Mutations in a minibinder against UPF0235 protein EA379_00945

The target is UPF0235 protein EA379_00945 from Planctomycetota.

Target sequence: MTTIIEPQPDGAILLRVKAVPGARRDAIAGPLGDRLKVRVSAPPEGGRANAAICAMVAAALGVRQRDVEVVSGRSAPEKSLRVRGAPADAAARLGV

Starting binder: QMSIEELEDAIVDLMWEAYRKANGVSEEEVSDEKKMMVFSKFYRFLNKLSKEELEALYEILKNA

Here is the predicted structure of the unmutated complex.
Amino acid sequence: MTTIIEPQPDGAILLRVKAVPGARRDAIAGPLGDRLKVRVSAPPEGGRANAAICAMVAAALGVRQRDVEVVSGRSAPEKSLRVRGAPADAAARLGV
Amino acid sequence: QMSIEELEDAIVDLMWEAYRKANGVSEEEVSDEKKMMVFSKFYRFLNKLSKEELEALYEILKNA
Repeated sequence: MTTIIEPQPDGAILLRVKAVPGARRDAIAGPLGDRLKVRVSAPPEGGRANAAICAMVAAALGVRQRDVEVVSGRSAPEKSLRVRGAPADAAARLGV
Repeated sequence: QMSIEELEDAIVDLMWEAYRKANGVSEEEVSDEKKMMVFSKFYRFLNKLSKEELEALYEILKNA
């Protein structure tokens, strides 16, 4: 039962991610169990990793960065993001 | 055959398990923030190693 992308009643999606902090480079690295692995070189301090993750997801989906927000796991590698305005092919764009 | 990134991921998982055992703590007892910081330090160290060095380290840790 994998739920990397979960539709929400309001038309948004919930995206379950696993962050790899301190990575060699930023990358959306594909599925890892029920999460999307996201590599981020930005340090975790000061919300910088979260901002970089949201920016990468927004770019991949063609939405604004403000349309992607961390809704759980702000301090954890396991995070959930809410994405407003995601395209119908979001899974394909994320490699899921 | 594992990529550099896959090797690093596997090694970090082994190092995390060893870290918890050395400190006598379960997964649930370590704060999310601490886990995030420790993982970041593990990856930054491993980023300095070549693929061959990562392969050697992985074999050592896997067999320990």

All structures and binding effects described here are computed predictions, not measurements.

Round 1 changes Met37 to Glu in the binder's second helix. As far as binding the target goes, the mutation is predicted to be neutral. Methionine rests against target Pro44 and Glu45, while glutamate finds no lasting partner, so those contacts seem dispensable. The starting design remains the current lead.

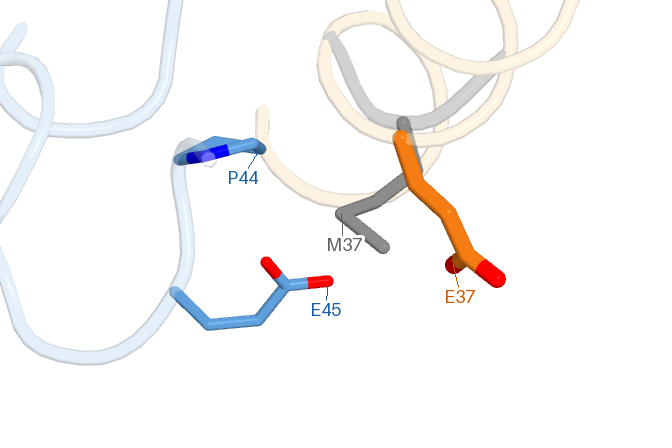
Met37 to Glu near target Pro44 and Glu45, with the old side chain gray, the new one orange and target residues blue. Dashes in these pictures mark polar contacts in a single prediction; the text goes by what most predictions agree on, which may be fewer bonds.

Round 2 tries Met37 to Leu, and the binder is expected to be on par with the current lead. Leucine touches target Glu45 but not Pro44, again suggesting a tolerant position. Methionine stays.

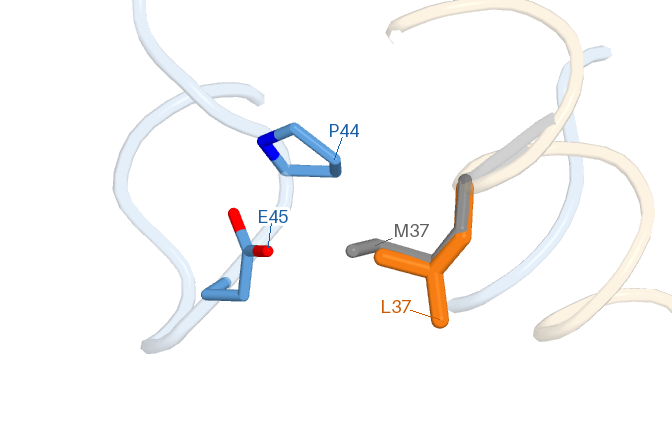
Met37 to Leu beside target Pro44 and Glu45.

Round 3 combines Glu5 to Arg in the first helix with Leu46 to Arg in the second. This variant is predicted to bind far worse. Glu5 forms a salt bridge with target Arg25 and touches Arg39, while Leu46 only grazes target Arg24. The variant cannot be placed reliably. Charge repulsion is plausible, but neither mutation is isolated.

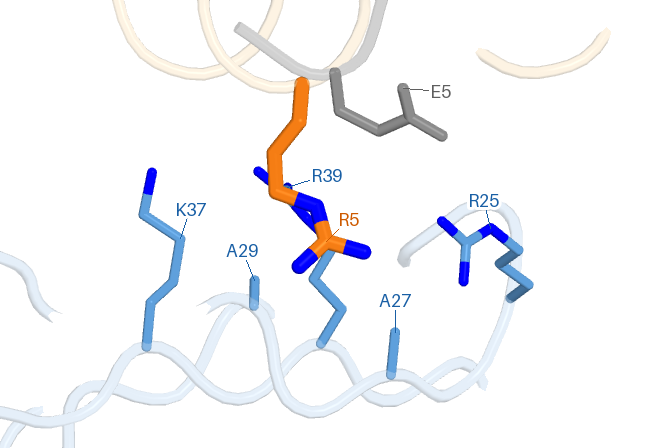
Glu5 to Arg, overlaid on the earlier pose, near target Arg25, Lys37 and Arg39.

Round 4 changes Glu8 to Met in the first helix. Taken on its own, it is predicted to disfavor binding. Glutamate pairs with target Arg24, whereas uncharged methionine makes no stable contact. Binder Ile4 and Leu49 also lose Arg24, and Glu5 loses its bridge to target Arg25, so Glu8 may steady this whole loop.

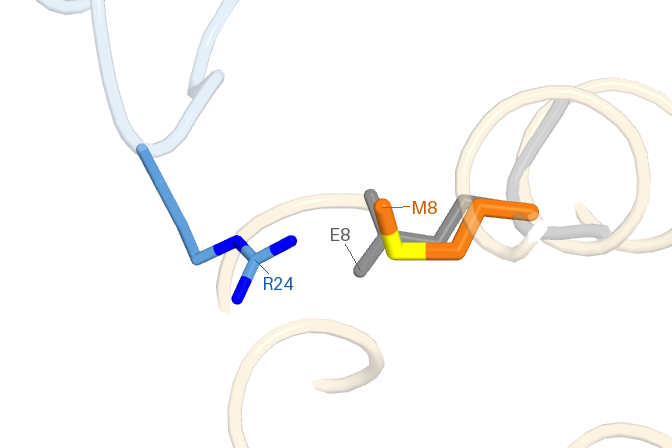
Glu8 to Met beside target Arg24.

Round 5 changes Asn47 to Asp in the second helix. Relative to the current lead, it is expected to bind far worse. Asn47 hydrogen-bonds to the backbone of target Gly22 and contacts Arg24, while the variant has no dependable binding mode. Aspartate may put an unwelcome charge beside a backbone carbonyl.

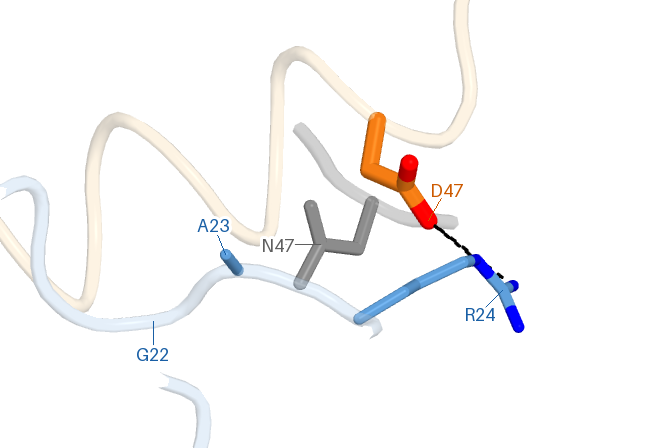
Asn47 to Asp by target Gly22, Ala23 and Arg24.

Round 6 makes Glu5 to Trp and Asp9 to Phe, both in the first helix, and predicted affinity falls steeply. The original acids form salt bridges, Glu5 with target Arg25 and Asp9 with target Lys37 and Arg39. Aromatic rings cannot supply that charge, which may be why no convincing complex emerges.

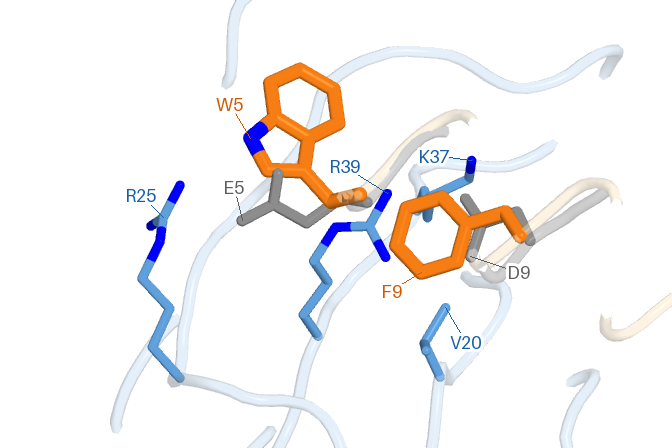
Glu5 to Trp and Asp9 to Phe, overlaid on the earlier pose, near target Arg25, Lys37 and Arg39.

Round 7 pairs Glu8 to Ala with Leu46 to Glu. For binding the target, the pair is predicted to be detrimental. Alanine gives up the salt bridge to target Arg24. Glu46 gains a backbone hydrogen bond to that arginine, but this seems a poor substitute.

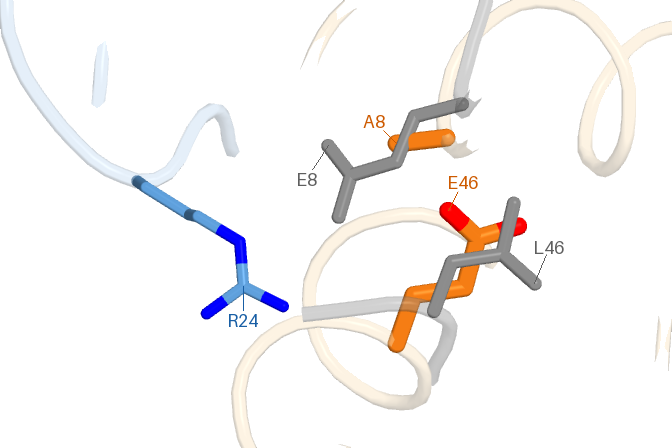
Glu8 to Ala and Leu46 to Glu around target Arg24.

Round 8 joins Ile4 to Met, in the first helix, with Asn47 to Gln. The modelled interface binds worse. Met4 only brushes target Arg24, which isoleucine lies against. Gln47 keeps the hydrogen bond to target Gly22 but loses the backbone bond to Arg24. Binder Leu49 and Met37 also lose contacts, and the cost cannot be assigned to either mutation.

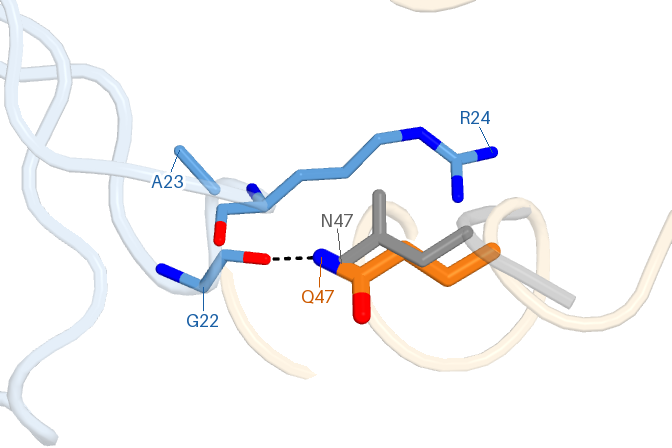
Asn47 to Gln by target Gly22, Ala23 and Arg24.

Round 9 makes Glu8 to Trp and, in the second helix, Lys35 to Met. Together they are predicted to strongly disfavor binding. Glu8 pairs with target Arg24, while Lys35 pairs with target Glu78 and touches Pro77. Neither replacement can form a salt bridge, and the variant's placement is uncertain.

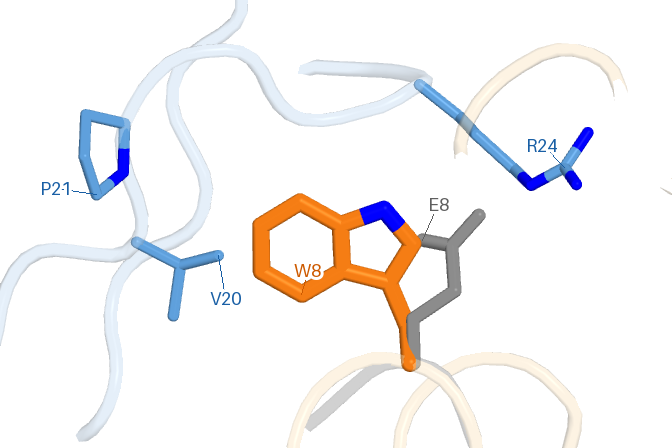
Glu8 to Trp, overlaid on the earlier pose, near target Val20, Pro21 and Arg24.

Round 10 tests Glu5 to Lys. Relative to the current lead, still the starting design, it is predicted to bind far worse. The salt bridge to target Arg25 gives way to a complex with no settled geometry. With lysine tested alone, repulsion from target Arg25 and Arg39 becomes a stronger explanation, and it fits round 3 too.

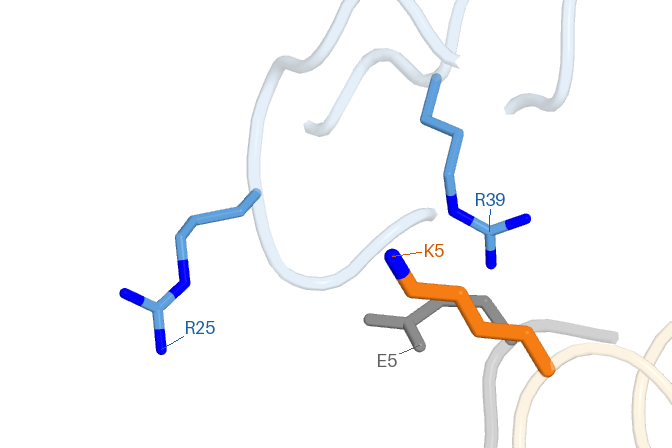
Glu5 to Lys near target Arg25 and Arg39.

Round 11 combines Asp9 to Gln with Glu33 to Asp in the second helix, and the variant is expected to bind far worse. It has no reliable docked position. Glu33 meets target Ser75 backbone to backbone, so losing the charge that Asp9 offers target Lys37 and Arg39 is the likelier cause, though this is not tested separately.

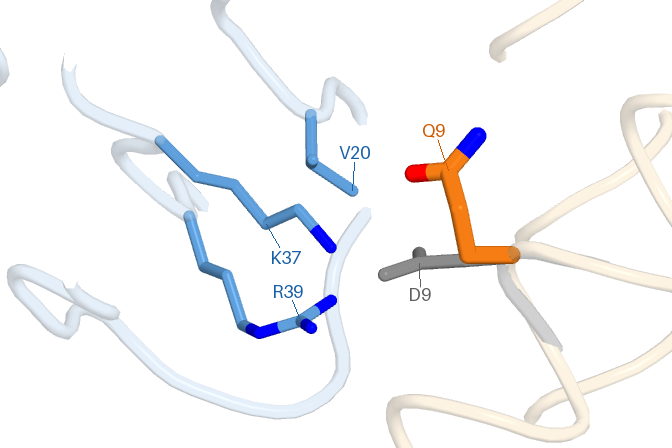
Asp9 to Gln, overlaid on the earlier pose, near target Val20, Lys37 and Arg39.

Round 12 changes Ser40 to Tyr in the second helix, and predicted affinity climbs. Serine touches target Pro21 and Pro44, and tyrosine also reaches Gly22 and Pro43. Aromatic rings sit well against prolines, which apparently outweighs the lost backbone bond between binder Glu33 and target Ser75. This variant becomes the current lead.

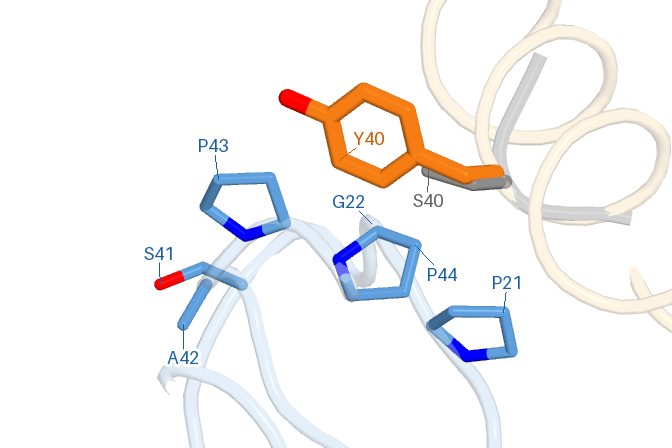
Ser40 to Tyr among target Pro21, Gly22, Pro43 and Pro44.

Round 13 makes Met36 to Phe and Tyr43 to Trp in the second helix. For binding, the pair is predicted to be highly detrimental. Met36 nestles among target Pro21, Pro44, Ala76 and Pro77, and Tyr43 covers target Val20, Pro21 and Gly22. The variant finds no credible fit, perhaps because one or both replacements are too bulky.

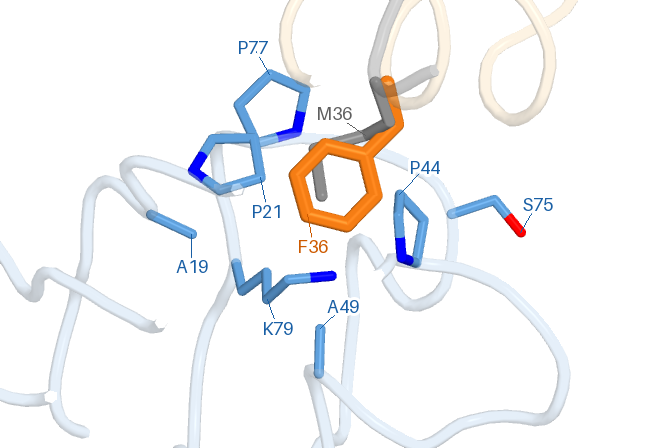
Met36 to Phe among target Pro21, Pro44 and Pro77.

Round 14 pairs Asp32 to Arg, in the second helix, with Asn47 to Ser. The binder is expected to be looser than the current lead. Arg32 keeps target Ala76 but lets go of Ser75, and binder Met36 loses Ala76. Ser47 retains only the backbone bond to target Arg24, although binder Arg44 and Leu46 gain hydrogen bonds to target Gly22 and Arg24, respectively.

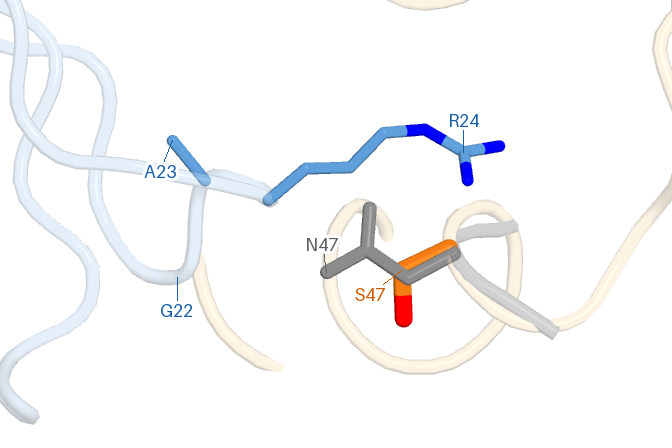
Asn47 to Ser in the double mutant, by target Gly22, Ala23 and Arg24.

Round 15 tries Asn47 to Ser alone, and this interface is predicted to bind better. Serine drops the hydrogen bond to target Gly22 but stays against Arg24 and keeps its backbone bond there. Binder Leu46 gains a backbone bond to Arg24, so the smaller side chain may let the helix end settle closer. The mutation joins the current lead, and the comparison points to Asp32 to Arg as the liability in round 14.

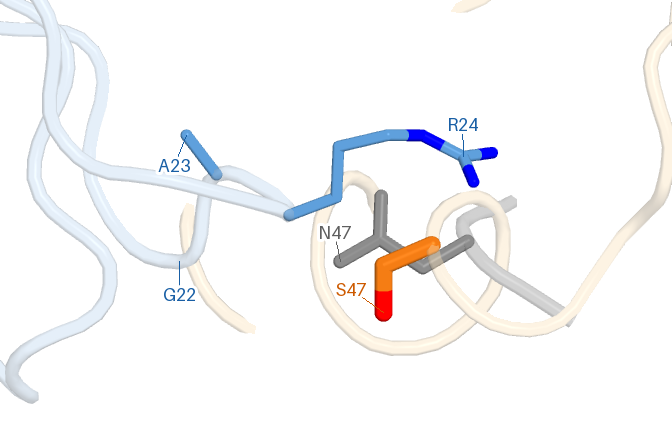
Asn47 to Ser by target Gly22, Ala23 and Arg24.

Round 16 changes Tyr40 to Ala. On its own, it is predicted to disfavor binding. Alanine keeps target Pro21 and Pro44 but cannot reach Gly22, Ala42 or Pro43. Binder Glu33 regains its bond to target Ser75 without making up the difference, which supports the value of the ring. Tyrosine stays.

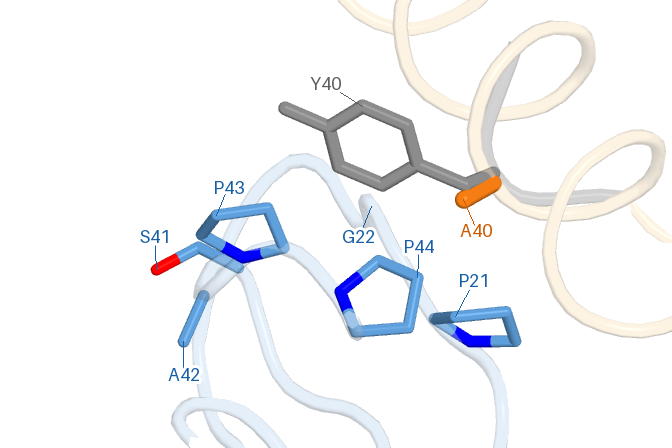
Tyr40 to Ala among target Pro21, Gly22, Ala42, Pro43 and Pro44.

Round 17 combines Glu6 to Asp in the first helix with Phe39 to Leu in the second. Relative to the current lead, the variant is predicted to bind more tightly. Neither acid at position 6 holds a target contact, and leucine touches target Pro21 as phenylalanine does, so the contacts do not explain the gain. Both mutations are carried forward.

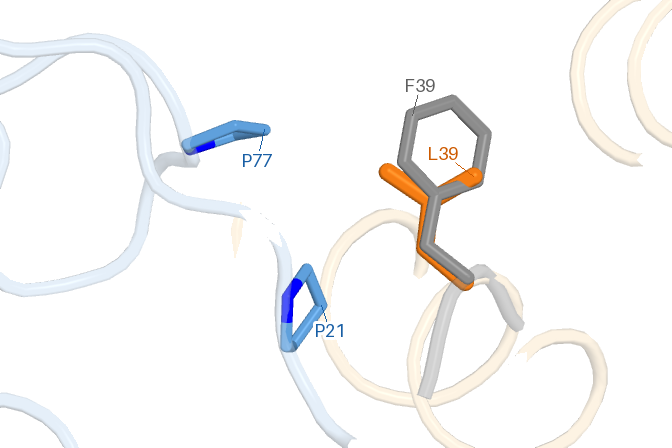
Phe39 to Leu near target Pro21 and Pro77.

Round 18 changes Tyr43 to Arg, and predicted affinity drops sharply. Arginine keeps target Val20 and Gly22 but loses Pro21 and brings positive charge close to target Arg39. Binder Leu39 also leaves Pro21, though Glu8 gains packing against target Arg24. Repulsion and poorer coverage of the proline may both contribute.

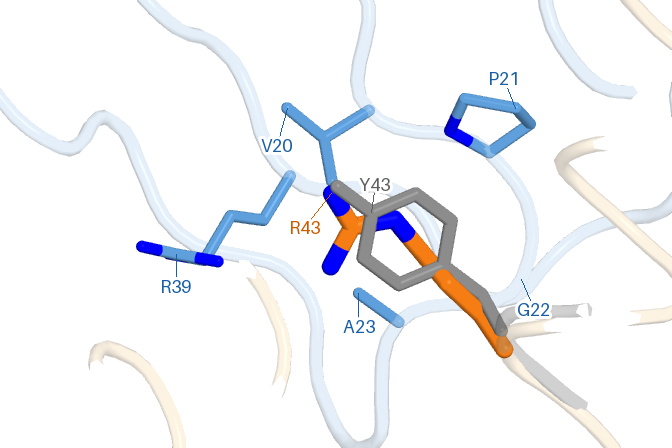
Tyr43 to Arg near target Val20, Pro21, Gly22 and Arg39.

Round 19 changes Ala56 to Val in the third helix. As far as binding goes, it is predicted to be neutral. Neither residue makes lasting contact with the target, and alanine stays.

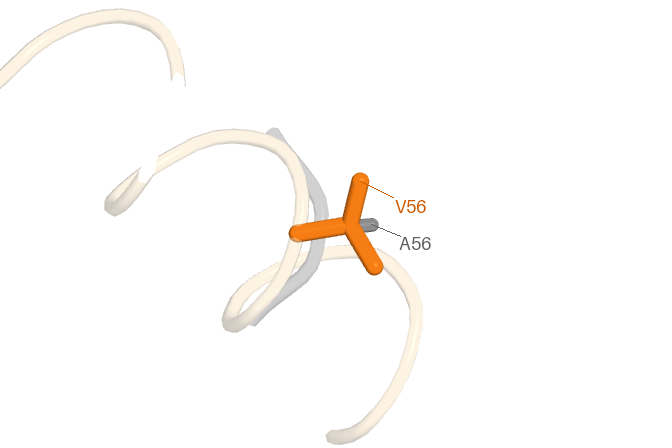
Ala56 to Val, with no target residue close enough to draw.

The best design comes from round 17 and carries Glu6 to Asp, Phe39 to Leu, Ser40 to Tyr and Asn47 to Ser. It is predicted to bind far better than the start, with a confidently modelled interface.

Final binder: QMSIEDLEDAIVDLMWEAYRKANGVSEEEVSDEKKMMVLYKFYRFLSKLSKEELEALYEILKNA

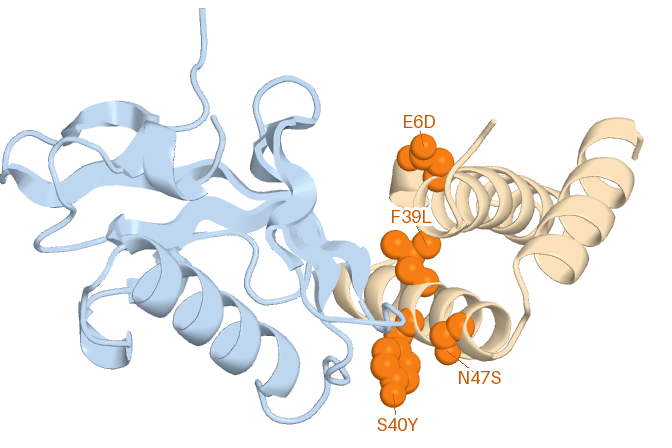
The final complex, with the target pale blue, the binder pale orange and the mutated side chains as orange spheres.

The predictions favor a binder with an acidic first helix, where Glu5, Glu8 and Asp9 face target Arg24, Arg25, Lys37 and Arg39. Every variant that removes one of these acids is predicted to fare worse. Along the second helix, the predictions favor nonpolar and aromatic side chains over the target's prolines: Met36, Leu39, Tyr40 and Tyr43 gather around target Pro21, with Tyr40 extending to Pro43 and Pro44. Leu39 is supported only together with Asp6. At binder position 47, a small serine is preferred, alongside backbone hydrogen bonds to target Arg24.

The predictions argue against positive charge at binder positions 5, 32 and 43, aspartate at 47, a small side chain at 40, and enlarging 36 and 43 together. Positions 37 and 56 tolerate the substitutions tried, with no predicted gain.